Antibody mutations against a tail assembly chaperone

The target was a tail assembly chaperone: MTTTPRKRVPATAPKPQDHKAKKSAEARQAEADGFVTIEQCGVTLQIPVGGKVPLKAYMAFKNGDEIAGTELLLGPEQWASFLEKDPTVDDFAAIGEKLEELVGN

The starting antibody Fv, numbered sequentially along each chain, was: VH: QITLKESGPTLVKPTQTLTLTCTFSGFSLIISAMLASWIRQPPGKALEWLASIRRSRGSHNNPSLKSRLTVTKDTSKNQVVLTMTNMDPVDTATYYCARLGFIILDGLFLDVWGQGTLVTVSS VL: DIQMTQSPSSLSTSVGDRVTITCRASQGISSYLAWYQQKPGKAPKLLIYAASSLQSGVASRFSGSGSGTDFTFTISSLQPEDVATYFCQQYYDYPWTFGQGTKLEIK

Predicted starting complex, target first:
């Protein structure tokens, strides 16, 4: 009596995408949607991307004012919600790190 | 005006450890997500990227030098520090720090560079 | 590692001329490419990022184009202050790598 061999996983099975390829696909989807979403300090933040980025936010970032730029990106309601959580400077910087992972290179 | 300045020894002996400090002026690292990169340029040769450091997600080091490189930060002092072990004459180069920034529309880039410091490795 | 190859290695031309420098990546890098200007004894200065985006405060005579593997840097009308070495750099994947440079001189 011979038994049927167990079929192995095909060699062409999807591989985990490297961070560059995955990020590029996610960046294209975010640009199509106009917004990305991140969570920080238990607050869900919608952040405009691409052409939806407020010009004043862009100008603030170009001038090195990350606080003003982030406040302008979030808008007054989301900014107030974030501040109500008494975030640390590390919590604030995490917004930037998460945003770079979603829409950066 | 934003400036970066590299400081540390300009002459080291082979096998010694090099420590360079990058100090930011006109821009505060206290709240920054992305901090700095280190780049070197041997005399008459191309630029070589050494490492980039982020606030909380660690650093990326050039694999060819990975075990020799340590990059740390002190954001309260507006500083990023490079440590490079087991120096050799081939490591003689001008060492630069540069601001590593991410701007949602502009991507991740090295927009402000320090003046550089020449480090000579010889007996 | 992604190798960046620049052409030409050096270039001598006249004020007012159009200058073109090319950079080729050994594999696709999308548009994750920067161009730098470096004058003797000075640090590099960022001119172009994302292959074609002009850095703030940089003169409009500088431009860049390309995607994938083939990239071009252009000075539309060479000025005396443009004498420098120009480098391309990819930031698509680690390690980040630079071209060997193009030395630009005026006749």

Nothing here was measured; every structure and outcome was a computed prediction.

1. We began with heavy-chain R54K, which seemed to leave predicted affinity about intact. Arg54 had only grazed target Glu97, whereas Lys54 formed a salt bridge with target Glu100. Light-chain Tyr92 meanwhile lost its backbone hydrogen bond to target Lys20, perhaps offsetting the new bridge. The starting design stayed.

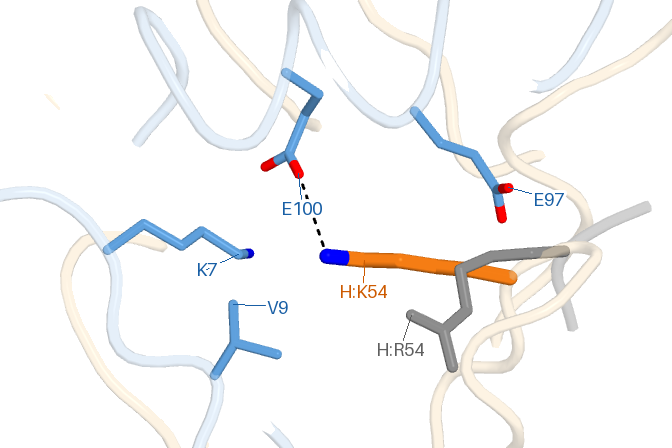
Heavy-chain R54K near target Glu97 and Glu100, with the old side chain gray, the new one orange and target residues blue. Only one of the repeated predictions is pictured each time, with dashes for its possible hydrogen bonds; the discussion ignores those that don't recur across predictions.

2. For light-chain Y92N, the computed binding call was a gain. Tyr92 had rested against target Lys20 and made a backbone hydrogen bond to it. The smaller asparagine merely brushed target Lys20 and Asn105, and the pose shifted. These contacts did not explain the gain, but the candidate became the best design so far.

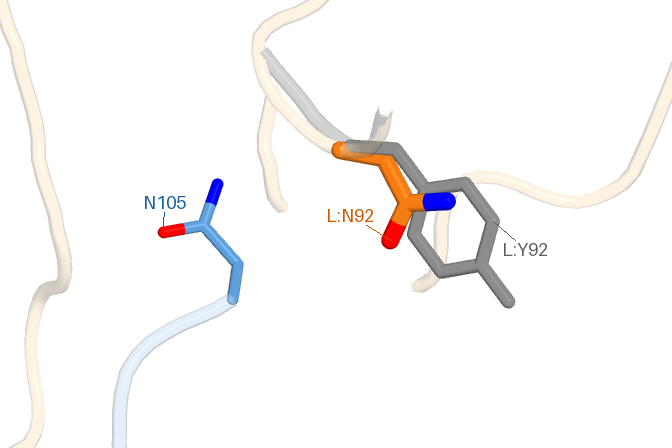
Light-chain Y92N near target Asn105, with the old binder laid onto the new pose.

3. The heavy-chain I31D/R55E candidate was predicted to bind far less tightly than the best design so far. Ile31 had nestled against target Ile67, Val89 and Phe92; aspartate found no steady partner. Arg55 had formed a salt bridge with target Asp90; glutamate only skimmed target Glu97. Putting charge at a hydrophobic patch and reversing it beside an acidic helix could each have hurt. Both mutations were dropped.

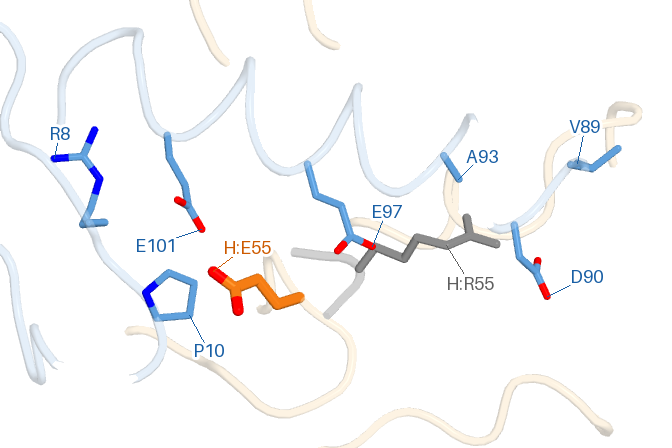
Heavy-chain R55E near target Asp90, Ala93 and Glu97.

4. Heavy-chain M34S was favorable for modelled binding. Methionine had lain against target Glu97 and Glu100, while serine hydrogen-bonded to Glu100, so a small hydroxyl group probably suited this acidic spot better. The pose also shifted, bringing heavy-chain Phe102 against target Phe61 and Val103. The mutation was carried forward.

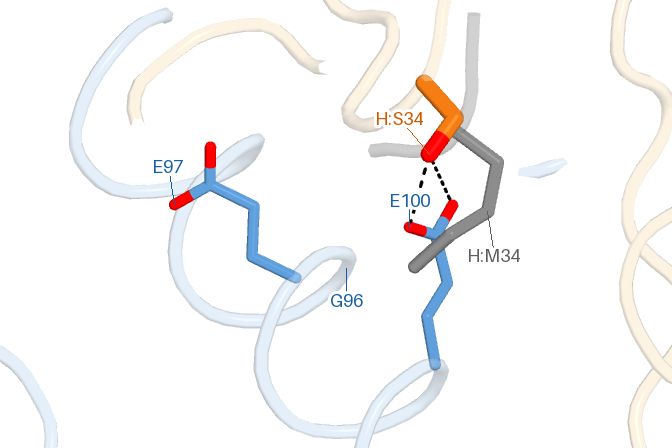
Heavy-chain M34S beside target Gly96, Glu97 and Glu100.

5. Heavy-chain S34D seemed to diminish predicted affinity sharply. In place of serine's hydrogen bond, aspartate set a negative charge close to target Glu100, making repulsion the likely cause. Light-chain Tyr32 and Tyr91 also lost interactions with target Asn105. Serine stayed.

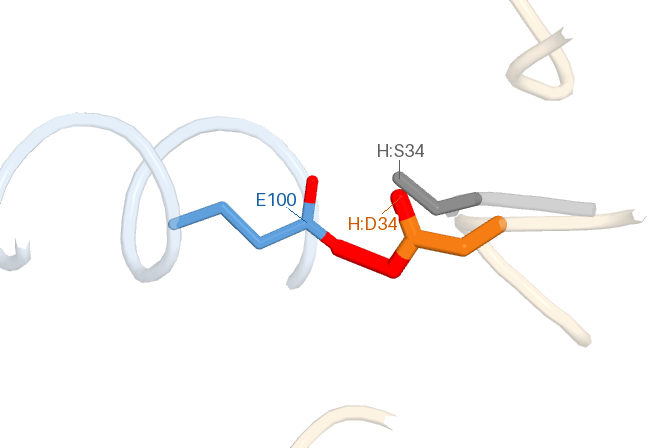
Heavy-chain S34D beside target Glu100.

6. The computed binding call for heavy-chain I31L was a loss. Leucine met the same target residues as isoleucine, Ile67, Val89 and Phe92, so those contacts alone gave no explanation. Its different branching may have altered the fit, since the pose moved and light-chain Tyr32 left target Asn105. Isoleucine was retained.

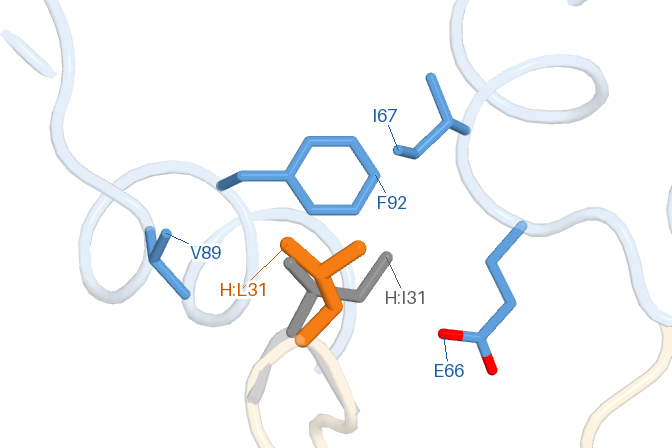
Heavy-chain I31L among target Ile67, Val89 and Phe92.

7. The heavy-chain S56R/G101K candidate was predicted to bind more tightly than the best design so far. Ser56 had hydrogen-bonded to target Glu97; arginine made a salt bridge there and lay along target Ala93 and Ala94. Heavy-chain Gly101 had lacked a steady partner, while lysine donated a hydrogen bond to the backbone of target Lys62. In the shifted pose, heavy-chain Ser32 hydrogen-bonded to target Glu66, and heavy-chain Arg57 bridged to target Glu97. Added positive charge plausibly suited this acidic surface, though neither mutation was tested alone. Both were kept.

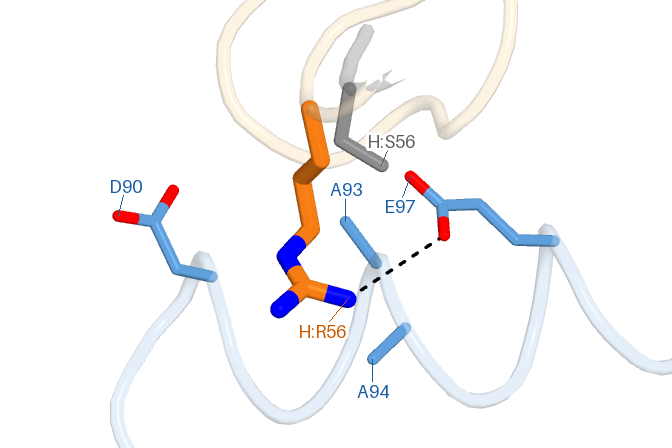
Heavy-chain S56R alongside target Ala93, Ala94 and Glu97.

8. Heavy-chain S34T was unfavorable for predicted binding. Threonine retained a hydroxyl but lost the hydrogen bond to target Glu100, only glancing off that residue and target Glu66. Its extra methyl group may have displaced the loop, as heavy-chain Ile30 and Ile31 came away from target Val89 and Phe92, respectively. The candidate was set aside.

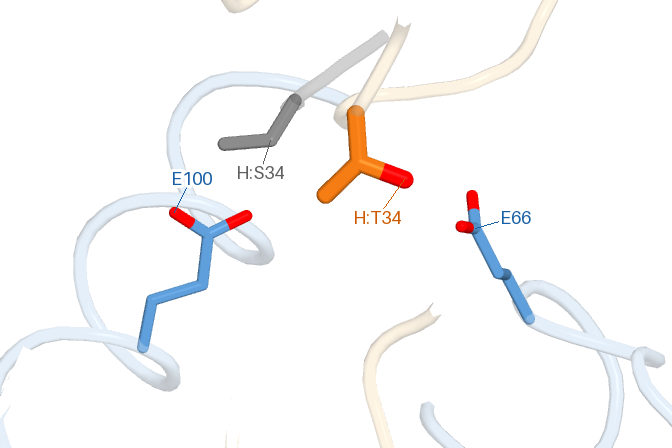
Heavy-chain S34T near target Glu66 and Glu100.

9. Heavy-chain S34M, a return to the starting residue, seemed to lower computed affinity. Methionine again leaned on target Glu97 and Glu100 without serine's hydrogen bond. The pose shifted, and heavy-chain Arg56 lost its salt bridge to target Glu97. The preference for serine thus held in this newer background, and it stayed.

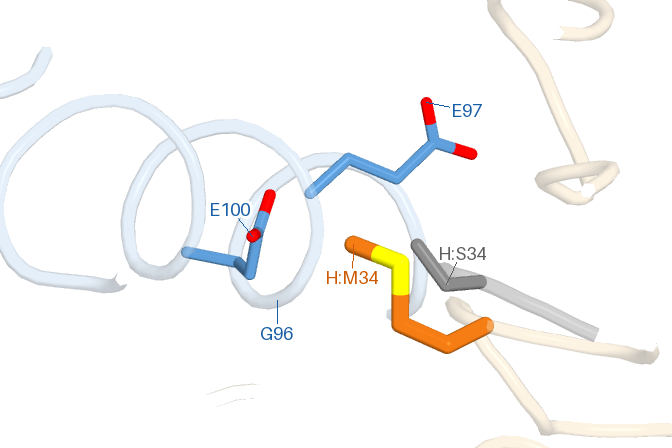
Heavy-chain S34M near target Gly96, Glu97 and Glu100, with the old binder laid onto the new pose.

10. For heavy-chain G107N/L108I, the modelled binding call was a large loss. Gly107 had scarcely reached target Val103, and asparagine settled against target Gly104; isoleucine kept leucine's contact with target Glu100. Elsewhere, heavy-chain Ser32 lost its hydrogen bond and heavy-chain Arg56 its salt bridge. Replacing flexible glycine or adding a branch near the backbone may have strained CDR-H3, but the local contacts did not explain so large a drop. Neither mutation was kept.

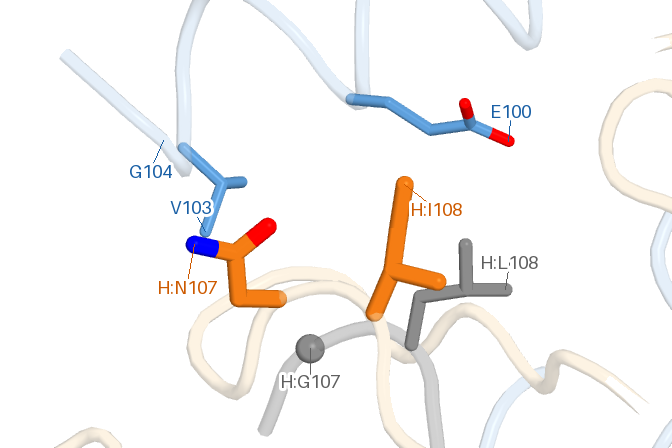
Heavy-chain G107N/L108I near target Glu100, Val103 and Gly104.

11. The heavy-chain I31F/A33P candidate was expected to bind much less tightly than the best design so far. The bulkier phenylalanine kept target Val89 but lost Ile67 and Phe92. Ala33 had sat against target Gly96 and Glu97, whereas proline met target Glu66, Ala93 and Gly96 in a shifted pose. Either a poorer hydrophobic fit or a stiffened CDR-H1 could have been responsible. The pair was discarded.

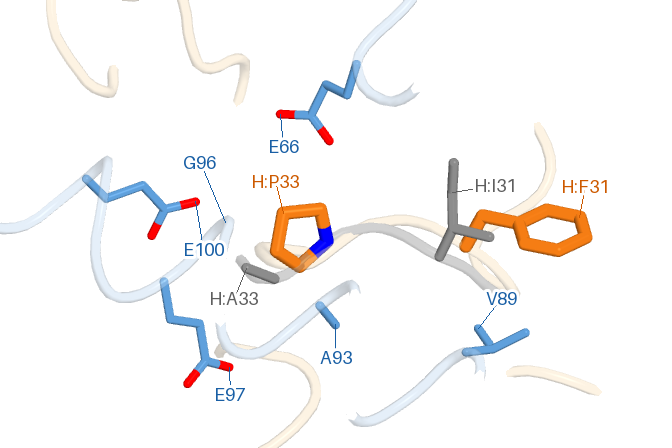
Heavy-chain I31F/A33P near target Glu66, Val89, Ala93 and Gly96, with the old binder laid onto the new pose.

12. Heavy-chain I104V was roughly neutral for predicted binding. Although shorter by a carbon, valine still reached target Val53, Tyr58, Phe61 and Leu73, which probably explained the tolerance. The best design so far was unchanged.

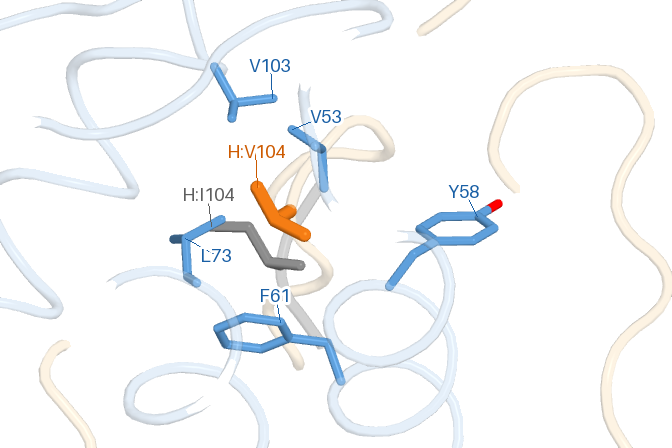
Heavy-chain I104V among target Val53, Tyr58, Phe61 and Leu73.

13. Heavy-chain I31L/S34G seemed to diminish modelled affinity greatly. Leucine held on to target Ile67 and Val89 but lost Phe92, and glycine had no hydroxyl to offer target Glu100. I31L alone had been a milder setback in an earlier background, which suggested, without proving, that both mutations contributed. Neither went forward.

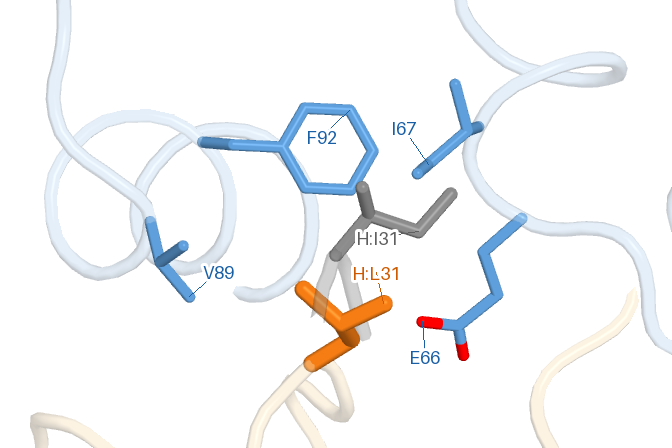
Heavy-chain I31L near target Glu66, Ile67, Val89 and Phe92.

14. The computed binding call for heavy-chain I104M was essentially no change. Methionine kept isoleucine's contacts with target Val53, Phe61 and Leu73 and exchanged target Tyr58 for Leu99. This hydrophobic patch apparently accepted several aliphatic shapes. Isoleucine remained.

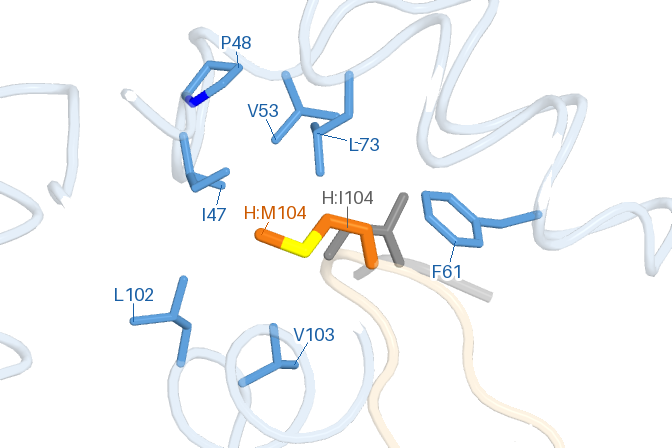
Heavy-chain I104M among target Val53, Phe61 and Leu73.

15. Taken alone, heavy-chain L105W was predicted to bind less tightly than the best design so far. Leucine had covered target Gly50, Val53 and Tyr58; tryptophan gained target Gly51 but gave up Tyr58. The broad ring may have fitted this surface less well, and it was not adopted.

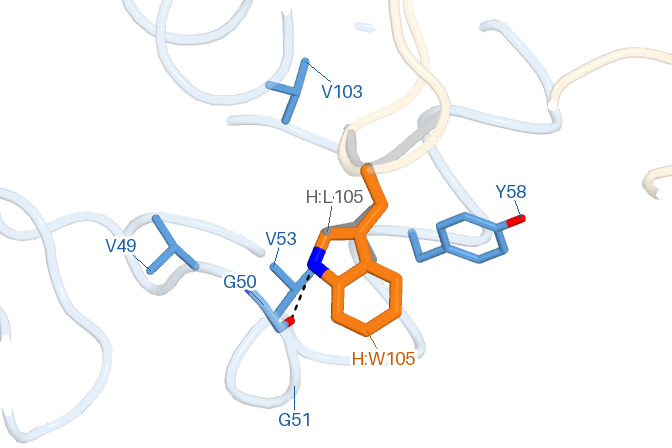
Heavy-chain L105W near target Gly50, Gly51, Val53 and Tyr58.

The best design overall was candidate 7, carrying heavy-chain M34S/S56R/G101K and light-chain Y92N. It was predicted to bind far better than the start, with a confidently modelled interface.

Its sequence was: VH: QITLKESGPTLVKPTQTLTLTCTFSGFSLIISASLASWIRQPPGKALEWLASIRRRRGSHNNPSLKSRLTVTKDTSKNQVVLTMTNMDPVDTATYYCARLKFIILDGLFLDVWGQGTLVTVSS VL: DIQMTQSPSSLSTSVGDRVTITCRASQGISSYLAWYQQKPGKAPKLLIYAASSLQSGVASRFSGSGSGTDFTFTISSLQPEDVATYFCQQYNDYPWTFGQGTKLEIK

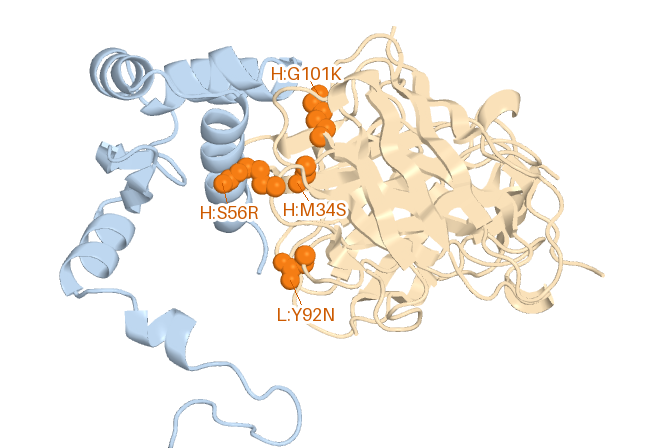
The whole final complex, with the target pale blue, the binder pale orange and side chains that differ from the start as orange spheres.

So what did this target want from a binder? Along its acidic helix, the predictions favored positive charges and hydrogen-bond donors: heavy-chain Arg55, Arg56 and Arg57 facing target Asp90, Glu97 and Glu101, and heavy-chain Ser34 facing target Glu100. Heavy-chain Lys101, favored together with Arg56, reached the backbone of target Lys62. Light-chain position 92 did better with asparagine than tyrosine, and ended up backbone to backbone with target Asn105.

At the hydrophobic patches, the predictions favored heavy-chain Ile31 against target Ile67, Val89 and Phe92, while heavy-chain Phe102 through Leu105 laid nonpolar side chains over the region around target Val53, Tyr58 and Phe61. Heavy-chain position 104 accepted isoleucine, valine or methionine. Elsewhere in the heavy chain, the predictions argued against replacing Ile31 or Ser34, against tryptophan at 105, against the G107N/L108I pair, and strongly against placing a negative charge at 34, beside target Glu100.